Designing a minibinder against vesicle-associated membrane protein 725

The binder covers an exposed strand edge on vesicle-associated membrane protein 725 of flowering plants (Mesangiospermae), along with a neighboring helix and the loop between them. This surface offers backbone hydrogen bonds, a patch of aromatic and other nonpolar side chains, and charged residues around the rim.

Target sequence, possibly a single domain: MGQQSLIYAFVAHGTVILAEYTEFTDNFTTIASQCLMKLPASNNKFTYNCDGHTFNYLVKDGFTYCVVAVESVGQQIPIAFMDRVKEDFTKRYGGRKAAIAAANSLNREFRS

Starting binder, 90 residues: MKKYRVNTYVSEVEDPFDIPEPEGEPEGPMIVTEEEFEEMKKELKEFSDVTIHVFPEDPDEPGATFNYNFVYKKDGKYINITLEVIKINQ

Folding the sequences together gives this model.
């Protein structure tokens, strides 16, 4: 129900994407990666609005959580999604390789 | 009830996704209501190719600064208008 407006997501370490999830194959990955390369280190959250979509980023402890959403969704849903992925990933990372933990976190939050 | 203190900076950027470090003297500060601030954002967004919202590390901390960037193309270059915003409690 809620995932209809969330289109693409990833978890990265630095500029390296560890895991990603998409319902559609289009050019969102290119734009999301370009913005990932531009993020300043000193802030936690960033939202780019481009082409009727928002590209939302949360940076914490060297990890970046990204979600792309239709603009009409607003900011609350994407931010809550990233916070939940971060929370779940942080729990899993201590006992697993980062990429596997990231994939599991994305899959779990997309199903909810 | 909610009010905002807004400083405005203008920068030239090579890439519309660049987040500039504004330099020089801002225009402002300007004290606006929430309704006035939403109208400012709407007007700037209307001609922008890209907008960027930069959140502070702790948005609940007093003096937390939110940056709103509005980027448009002019004469083959990109112009970034940055609104540096602080919420003012009643």
């Amino acid at each position: 129900m809620g995932q209809q407006s969330l289109i693409y997501a990833f978890v990265a370490h630095g500029t390296v994407i560890l895991a990603e999830y998409t319902e559609f194959t289009d050019n969102f990955t290119t734009i999301a990666s370009q913005c990932l390369m531009k993020l300043p280190a000193s802030n936690n959250k960033f939202t780019y609005n481009c082409d009727g979509h928002t590209f939302n980023y949360l940076v914490k402890d060297g990890f970046t959580y990204c979600v792309v959403a239709v603009e009409s969704v607003g900011q609350q849903i994407p931010i809550a999604f990233m916070d939940r992925v971060k929370e779940d990933f942080t729990k899993r990372y201590g006992g697993r390789k980062a990429a596997i933990a990231a994939a599991n976190s994305l899959n779990r939050e997309f199903r909810s | 009830m909610k009010k905002y203190r807004v400083n405005t900076y203008v920068s030239e950027v090579e890439d519309p996704f660049d987040i500039p470090e504004p330099e020089g003297e801002p225009e402002g500060p300007m004290i606006v209501t929430e309704e006035e601030f939403e109208e400012m954002k709407k007007e700037l967004k209307e001609f922008s190719d890209v907008t960027i919202h930069v959140f502070p590390e702790d948005p609940d901390e007093p003096g937390a600064t939110f940056n709103y960037n509005f980027v448009y193309k002019k004469d083959g270059k990109y112009i970034n208008i940055t609104l540096e915003v602080i919420k003012i409690n009643q």

A computer model judges predicted interfaces to estimate each change in binding, so structures and outcomes alike are computed, not measured.

At the start, T51, H53 and F55 in the binder's third strand pair with the backbone of target N49, T47 and K45. Between them, binder I52 and V54 rest on target Y48 and F46, while a binder loop adds F17, I19 and two aspartates. Edits always name binder residues. Each variant is made from and compared with the current lead, initially the starting design.

Variant 1. What does I19L/V54A do? Loop residue I19 touches target P40 and F46, and strand residue V54 meets the same F46.

Result: Predicted binding is weaker. L19 keeps both partners, A54 touches target N43 and F46, and binder F17 reaches target I31. Alanine may cover the target's ring less fully than valine, though the reshaped loop side chain could also contribute.

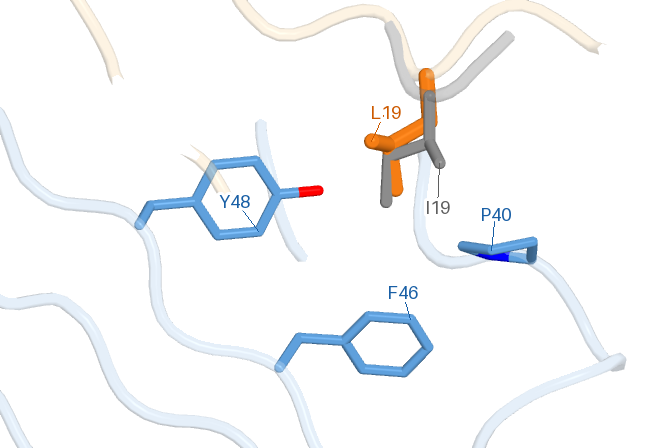
I19L near target P40, F46 and Y48, with the old side chain gray, the new one orange and target residues blue. In every panel, a dashed line is a polar contact in that particular model; a bond that most other predictions lack is treated as absent in the text.

Variant 2. How does V50Q/V54W fare? Both valines lie in the third strand, V50 grazing target N49 and C50, and V54 resting on target F46.

Result: The pair is predicted to destabilize the complex greatly. The binder cannot be placed reliably, so new contacts are unknown. Tryptophan may be too bulky here, but its effect cannot be separated from the glutamine's.

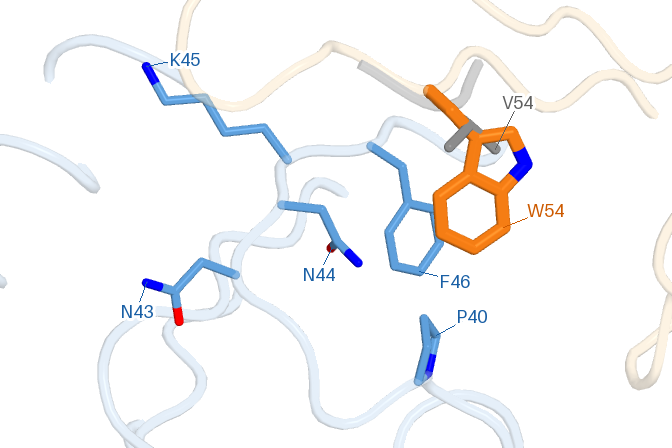
V54W beside target P40, N43, N44, K45 and F46.

Variant 3. What comes of E23I/E46K? Both glutamates sit in loops, without lasting contact with the target.

Result: The predicted effect is positive, and this becomes the current lead. Neither new residue engages the target steadily, so contacts do not explain the gain. The binder's less negative charge or altered loop behavior might play a part.

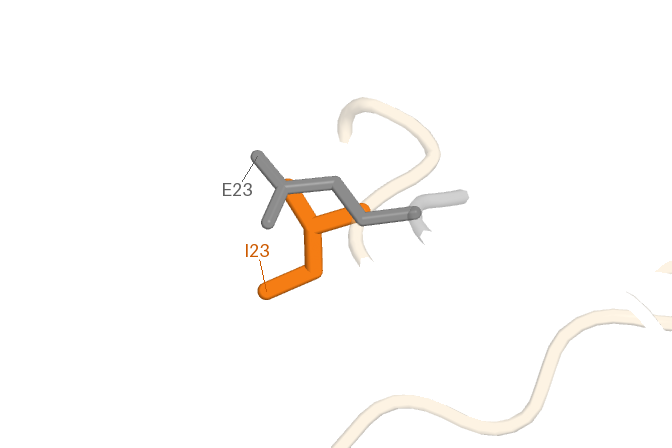
E23I, with no target residue near enough to draw.

Variant 4. What happens with K45Y/T51H? The binder's K45, in its first helix, forms a salt bridge with target E71, while T51 pairs with the backbone of target N49.

Result: This is expected to be a much weaker binder, and its position on the target is uncertain. Tyrosine cannot supply lysine's charge, and histidine favors strands less than threonine does. Either change could be responsible.

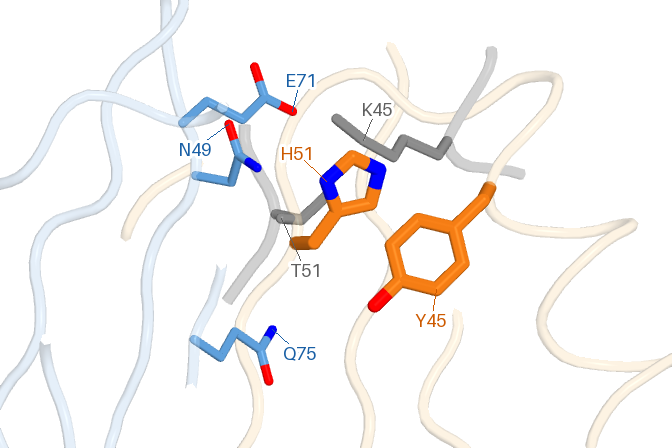
T51H and K45Y with target N49, E71 and Q75.

Variant 5. What is the effect of F55I/D58N? F55 lies against target K45 and bonds to its backbone, while loop residue D58 has no regular target partner.

Result: The edits are predicted to stabilize the complex, and both join the current lead. I55 preserves both interactions. Binder F17 gains target I31, V50 settles against target C50, and H53 hydrogen-bonds to target Q75. Isoleucine may seat the strand better, although removing the charge at 58 could matter too.

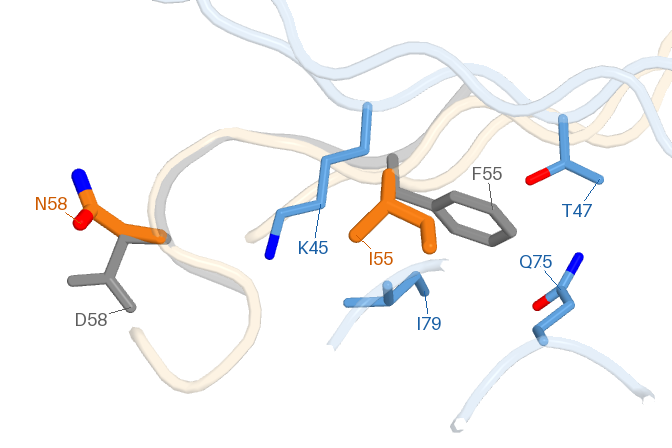
F55I and D58N with target K45, T47, Q75 and I79.

Variant 6. What follows from D15M/I52H/I55G/P56I? D15 forms a salt bridge with target K38, I52 and I55 lie against target Y48 and K45, and P56 brushes target N43 and N44.

Result: Predicted binding is far weaker, with no dependable bound arrangement. Flexible glycine may loosen the pairing strand, while histidine puts a polar group at a nonpolar contact and methionine removes a charge. No single edit can be blamed.

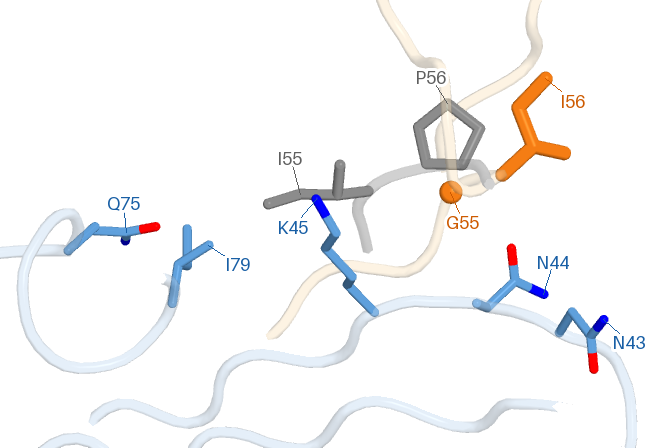
I55G and P56I near target N43, N44, K45, Q75 and I79.

Variant 7. How does V54L/I55L compare? V54 touches target N44 and F46, and I55 holds target K45 through both backbone and side chain.

Result: The pair is expected to reduce affinity sharply. The leucines keep target F46 and K45, and both reach target N43. However, binder I19 loses target F46, and E57 loses its contact with target N43 and its bond to target N44. Leucine branches farther from the backbone, which may shift the neighboring packing despite its similar chemistry.

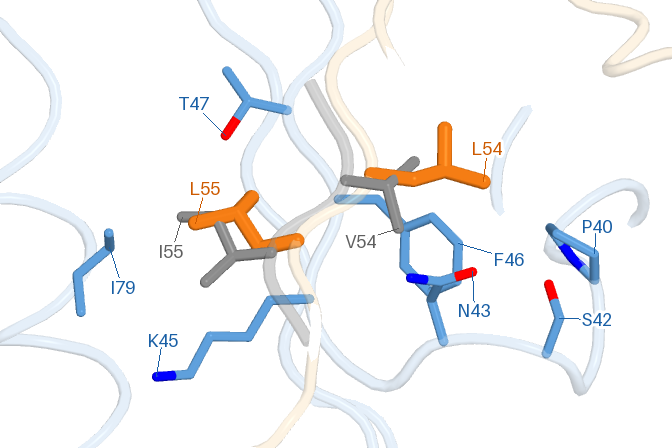
V54L and I55L amid target residues including P40, N43, K45 and F46.

Variant 8. What does F17L/I52L/P56M/E57D bring? F17 contacts target I31, C35, Y48 and C50, I52 shares that Y48, and P56 skims the target loop. E57 touches target N43, bonds to target N44 and forms a salt bridge with target K60.

Result: The predicted effect is negative. L17 now meets target Q34, C35, K38 and Y48, and L52 stays on that tyrosine. M56 and D57 only graze target N44, and binder I19 trades target P40 for L39. Aspartate may be too short to reach the target lysine, one of several possible costs.

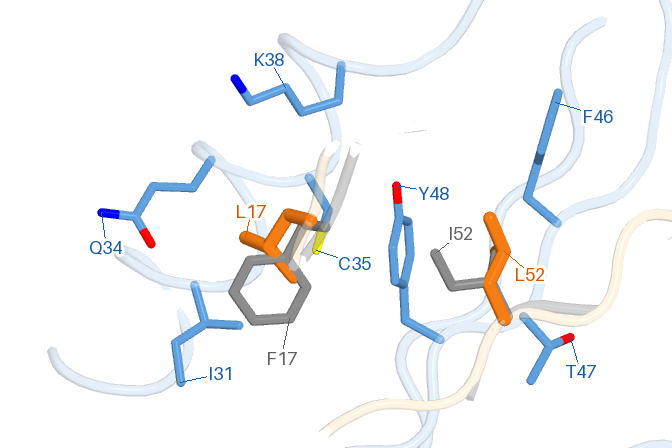
F17L and I52L with target residues including Q34, C35, K38 and Y48.

Variant 9. What about I52F/E57L? I52 rests on target Y48, while E57 engages target N43, N44 and K60.

Result: These edits are predicted to destabilize the complex severely. F52 keeps its partner, and L57 touches target N43, N44, K45 and K60, but without the salt bridge or hydrogen bond. The binder loop gains contacts while V50, H53 and I55 lose some. Leucine probably suits this polar corner poorly, and the larger F52 may displace the strand.

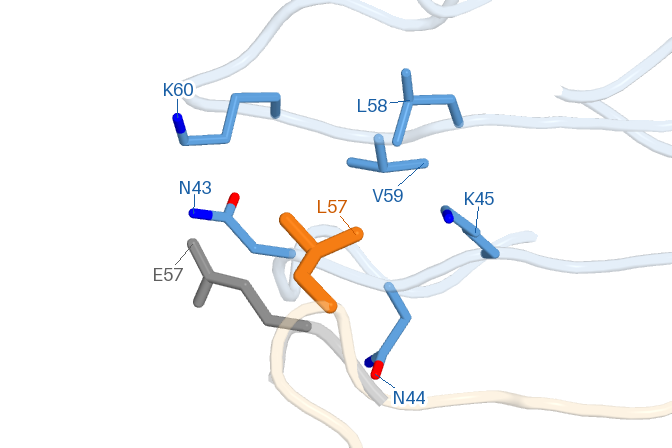
E57L among target N43, N44, K45, L58, V59 and K60.

Variant 10. Where does F17Y/I55E lead? F17 sits among target I31, C35, Y48 and C50, and I55 lies along target K45.

Result: Predicted binding is much weaker. Y17 gains a backbone hydrogen bond with target Y48 but leaves target C50. E55 keeps its contacts with target K45 without forming a salt bridge, and hydrogen bonds to target Q75 and N44 disappear. Both edits add polarity, perhaps at a cost in shedding water that goes unrepaid.

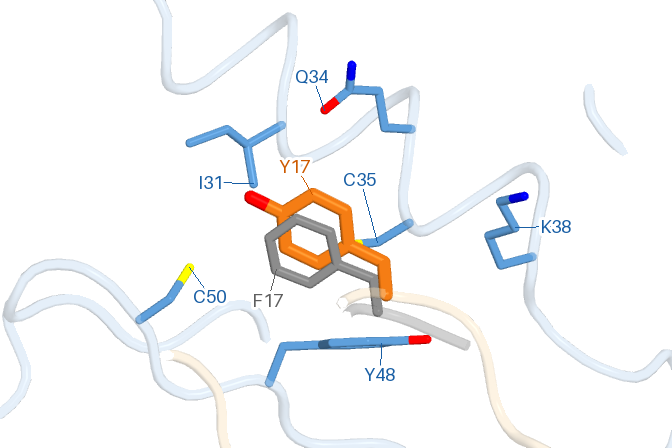
F17Y among target I31, Q34, C35, K38, Y48 and C50.

Variant 11. How does E21P/I55Y turn out? Loop residue E21 has no consistent target contact, whereas I55 pairs with target K45.

Result: A far weaker binder is expected, and no trustworthy placement emerges. Proline may distort the loop. Phenylalanine occupied position 55 in the starting interface, so ring size alone is an unconvincing explanation.

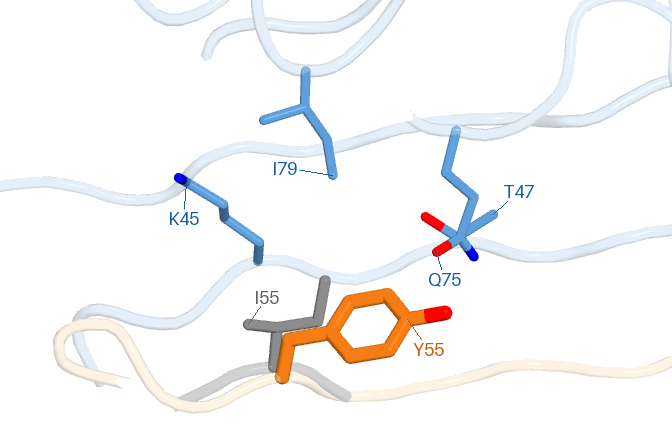
I55Y, laid onto the current lead's pose, with target K45, T47, Q75 and I79.

Variant 12. What does D15E/H53Q do? D15 pairs its charge with target K38, and H53 bonds to target Q75 and the backbone of target T47.

Result: Predicted binding is essentially unchanged, and the current lead stays. Both replacements preserve these interactions, though binder I55 loses its packing against target K45. Glutamate and glutamine appear to supply equivalent charge and hydrogen bonding.

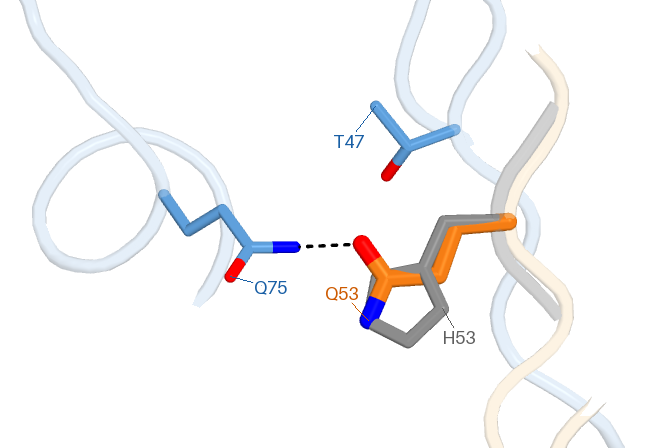
H53Q beside target T47 and Q75.

Variant 13. What happens with F17Y/H53F/V54A/E57K? F17 and V54 cover the target's nonpolar patch, H53 bonds to target T47 and Q75, and E57 bridges to target K60.

Result: The predicted effect is strongly negative, leaving the interface too uncertain to describe. Binder K57 may repel target K60, and phenylalanine cannot make histidine's side-chain hydrogen bond, but the four edits share the outcome.

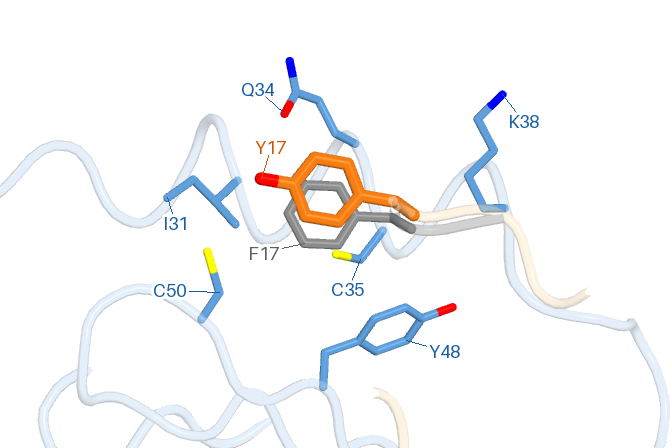
F17Y with target I31, Q34, C35, K38, Y48 and C50.

Variant 14. What does F17Y/V54A do by itself? F17 lies between the target helix and target Y48 and C50, while V54 meets target N44 and F46.

Result: It is expected to reduce affinity, though less than variant 13, suggesting that H53F/E57K adds harm there. Y17 trades target C50 for Q34 and gains a backbone bond with target Y48. A54 keeps only target F46, and binder V50 and I55 lose packing. The strand may fit less snugly.

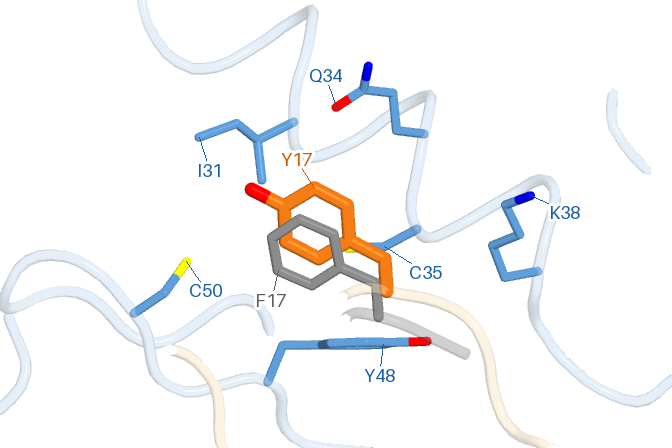
F17Y near target I31, Q34, C35, K38, Y48 and C50.

Variant 15. How does P16K/D49L/H53S/T65V fare? Loop residues P16 and T65 lack steady target partners, D49 skims target N49 and C50, and H53 bonds to target T47 and Q75.

Result: Predicted binding is stronger, and all four edits enter the current lead. S53 keeps only the backbone bond to target T47, L49 remains marginal, and K16 and V65 stay unengaged. Binder F17 gains target Q34 and a backbone bond with target Y48, which I19 now touches too. D15 loses its salt bridge and I55 its packing. A better seated loop may outweigh these losses, but no edit is isolated.

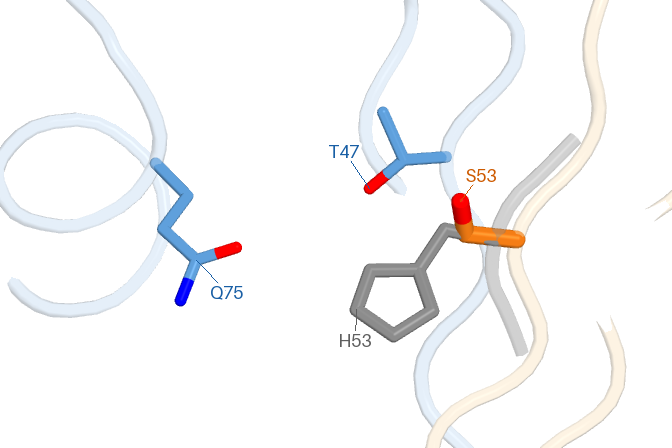
H53S beside target T47 and Q75.

Variant 16. What comes of F17W/V50I/V54I/I55Q? F17 touches target Q34, C35, Y48 and C50. V50 meets target C50, V54 meets target N44 and F46, and I55 bonds to the backbone of target K45.

Result: The predicted effect is about neutral, and the edits are not kept. The strand replacements retain their contacts, while W17 reaches target I31 and hydrogen-bonds to target Q34. Binder D15 regains its salt bridge, but E57 loses its bond to target N44. Isoleucine shares valine's branching next to the backbone, which may preserve the fit.

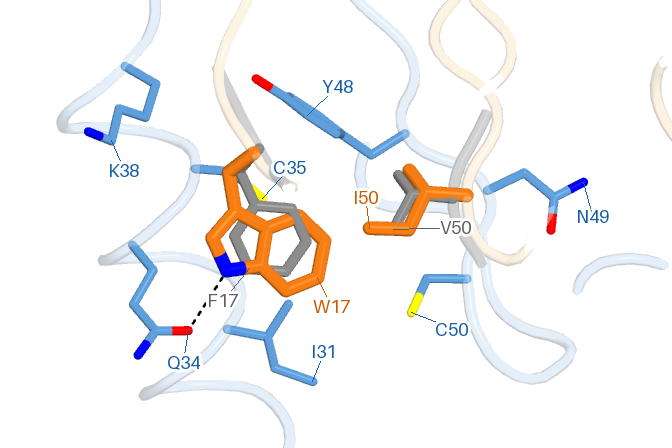
F17W and V50I with target residues including I31, Q34, Y48 and C50.

Variant 17. What is the effect of V50Y/V54Y? V50 lies against target C50, and V54 against target N44 and F46.

Result: This is expected to be a weaker binder. The tyrosines keep those partners and Y50 adds target Y48, but binder D15, I19 and E57 lose packing against target K38, P40 and N43, respectively. The larger rings may push the flanking loops away.

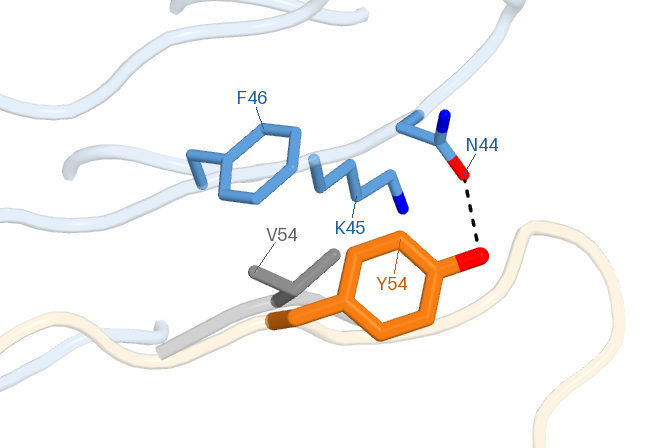
V54Y beside target N44, K45 and F46.

The best design overall is variant 15, carrying P16K/E23I/E46K/D49L/H53S/F55I/D58N/T65V. Its predicted binding is far stronger than the starting design's, and its interface is modelled with confidence.

Final sequence: MKKYRVNTYVSEVEDKFDIPEPIGEPEGPMIVTEEEFEEMKKELKKFSLVTISVIPENPDEPGAVFNYNFVYKKDGKYINITLEVIKINQ

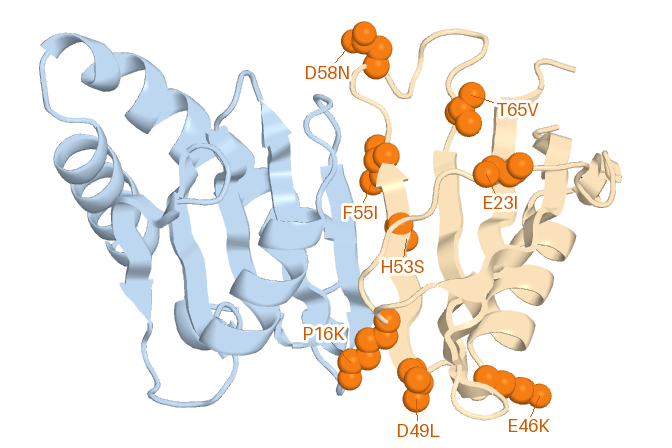
The whole final complex, with the target pale blue, the binder pale orange and side chains that differ from the start as orange spheres.

The predictions favor a binder strand whose positions 51, 53 and 55 pair with the backbone of target N49, T47 and K45. Position 53 accepts histidine, glutamine or serine. Isoleucine suits 55, and glutamine is tolerated in one combination, whereas variants with glycine, leucine, glutamate or tyrosine there fare poorly. Over target C50, Y48 and F46, the preference is for nonpolar side chains branched next to the backbone: valine or isoleucine at binder 50 and 54, and isoleucine at 52.

Around that strand, the predictions favor phenylalanine or tryptophan at binder 17 and isoleucine at 19, with binder D18, K45 and E57 facing target K38, E71 and K60. They argue against tyrosine or leucine at 17, against alanine, leucine or large rings at 54, and against replacing E57. Because every variant combines edits, these preferences for individual positions remain inferences.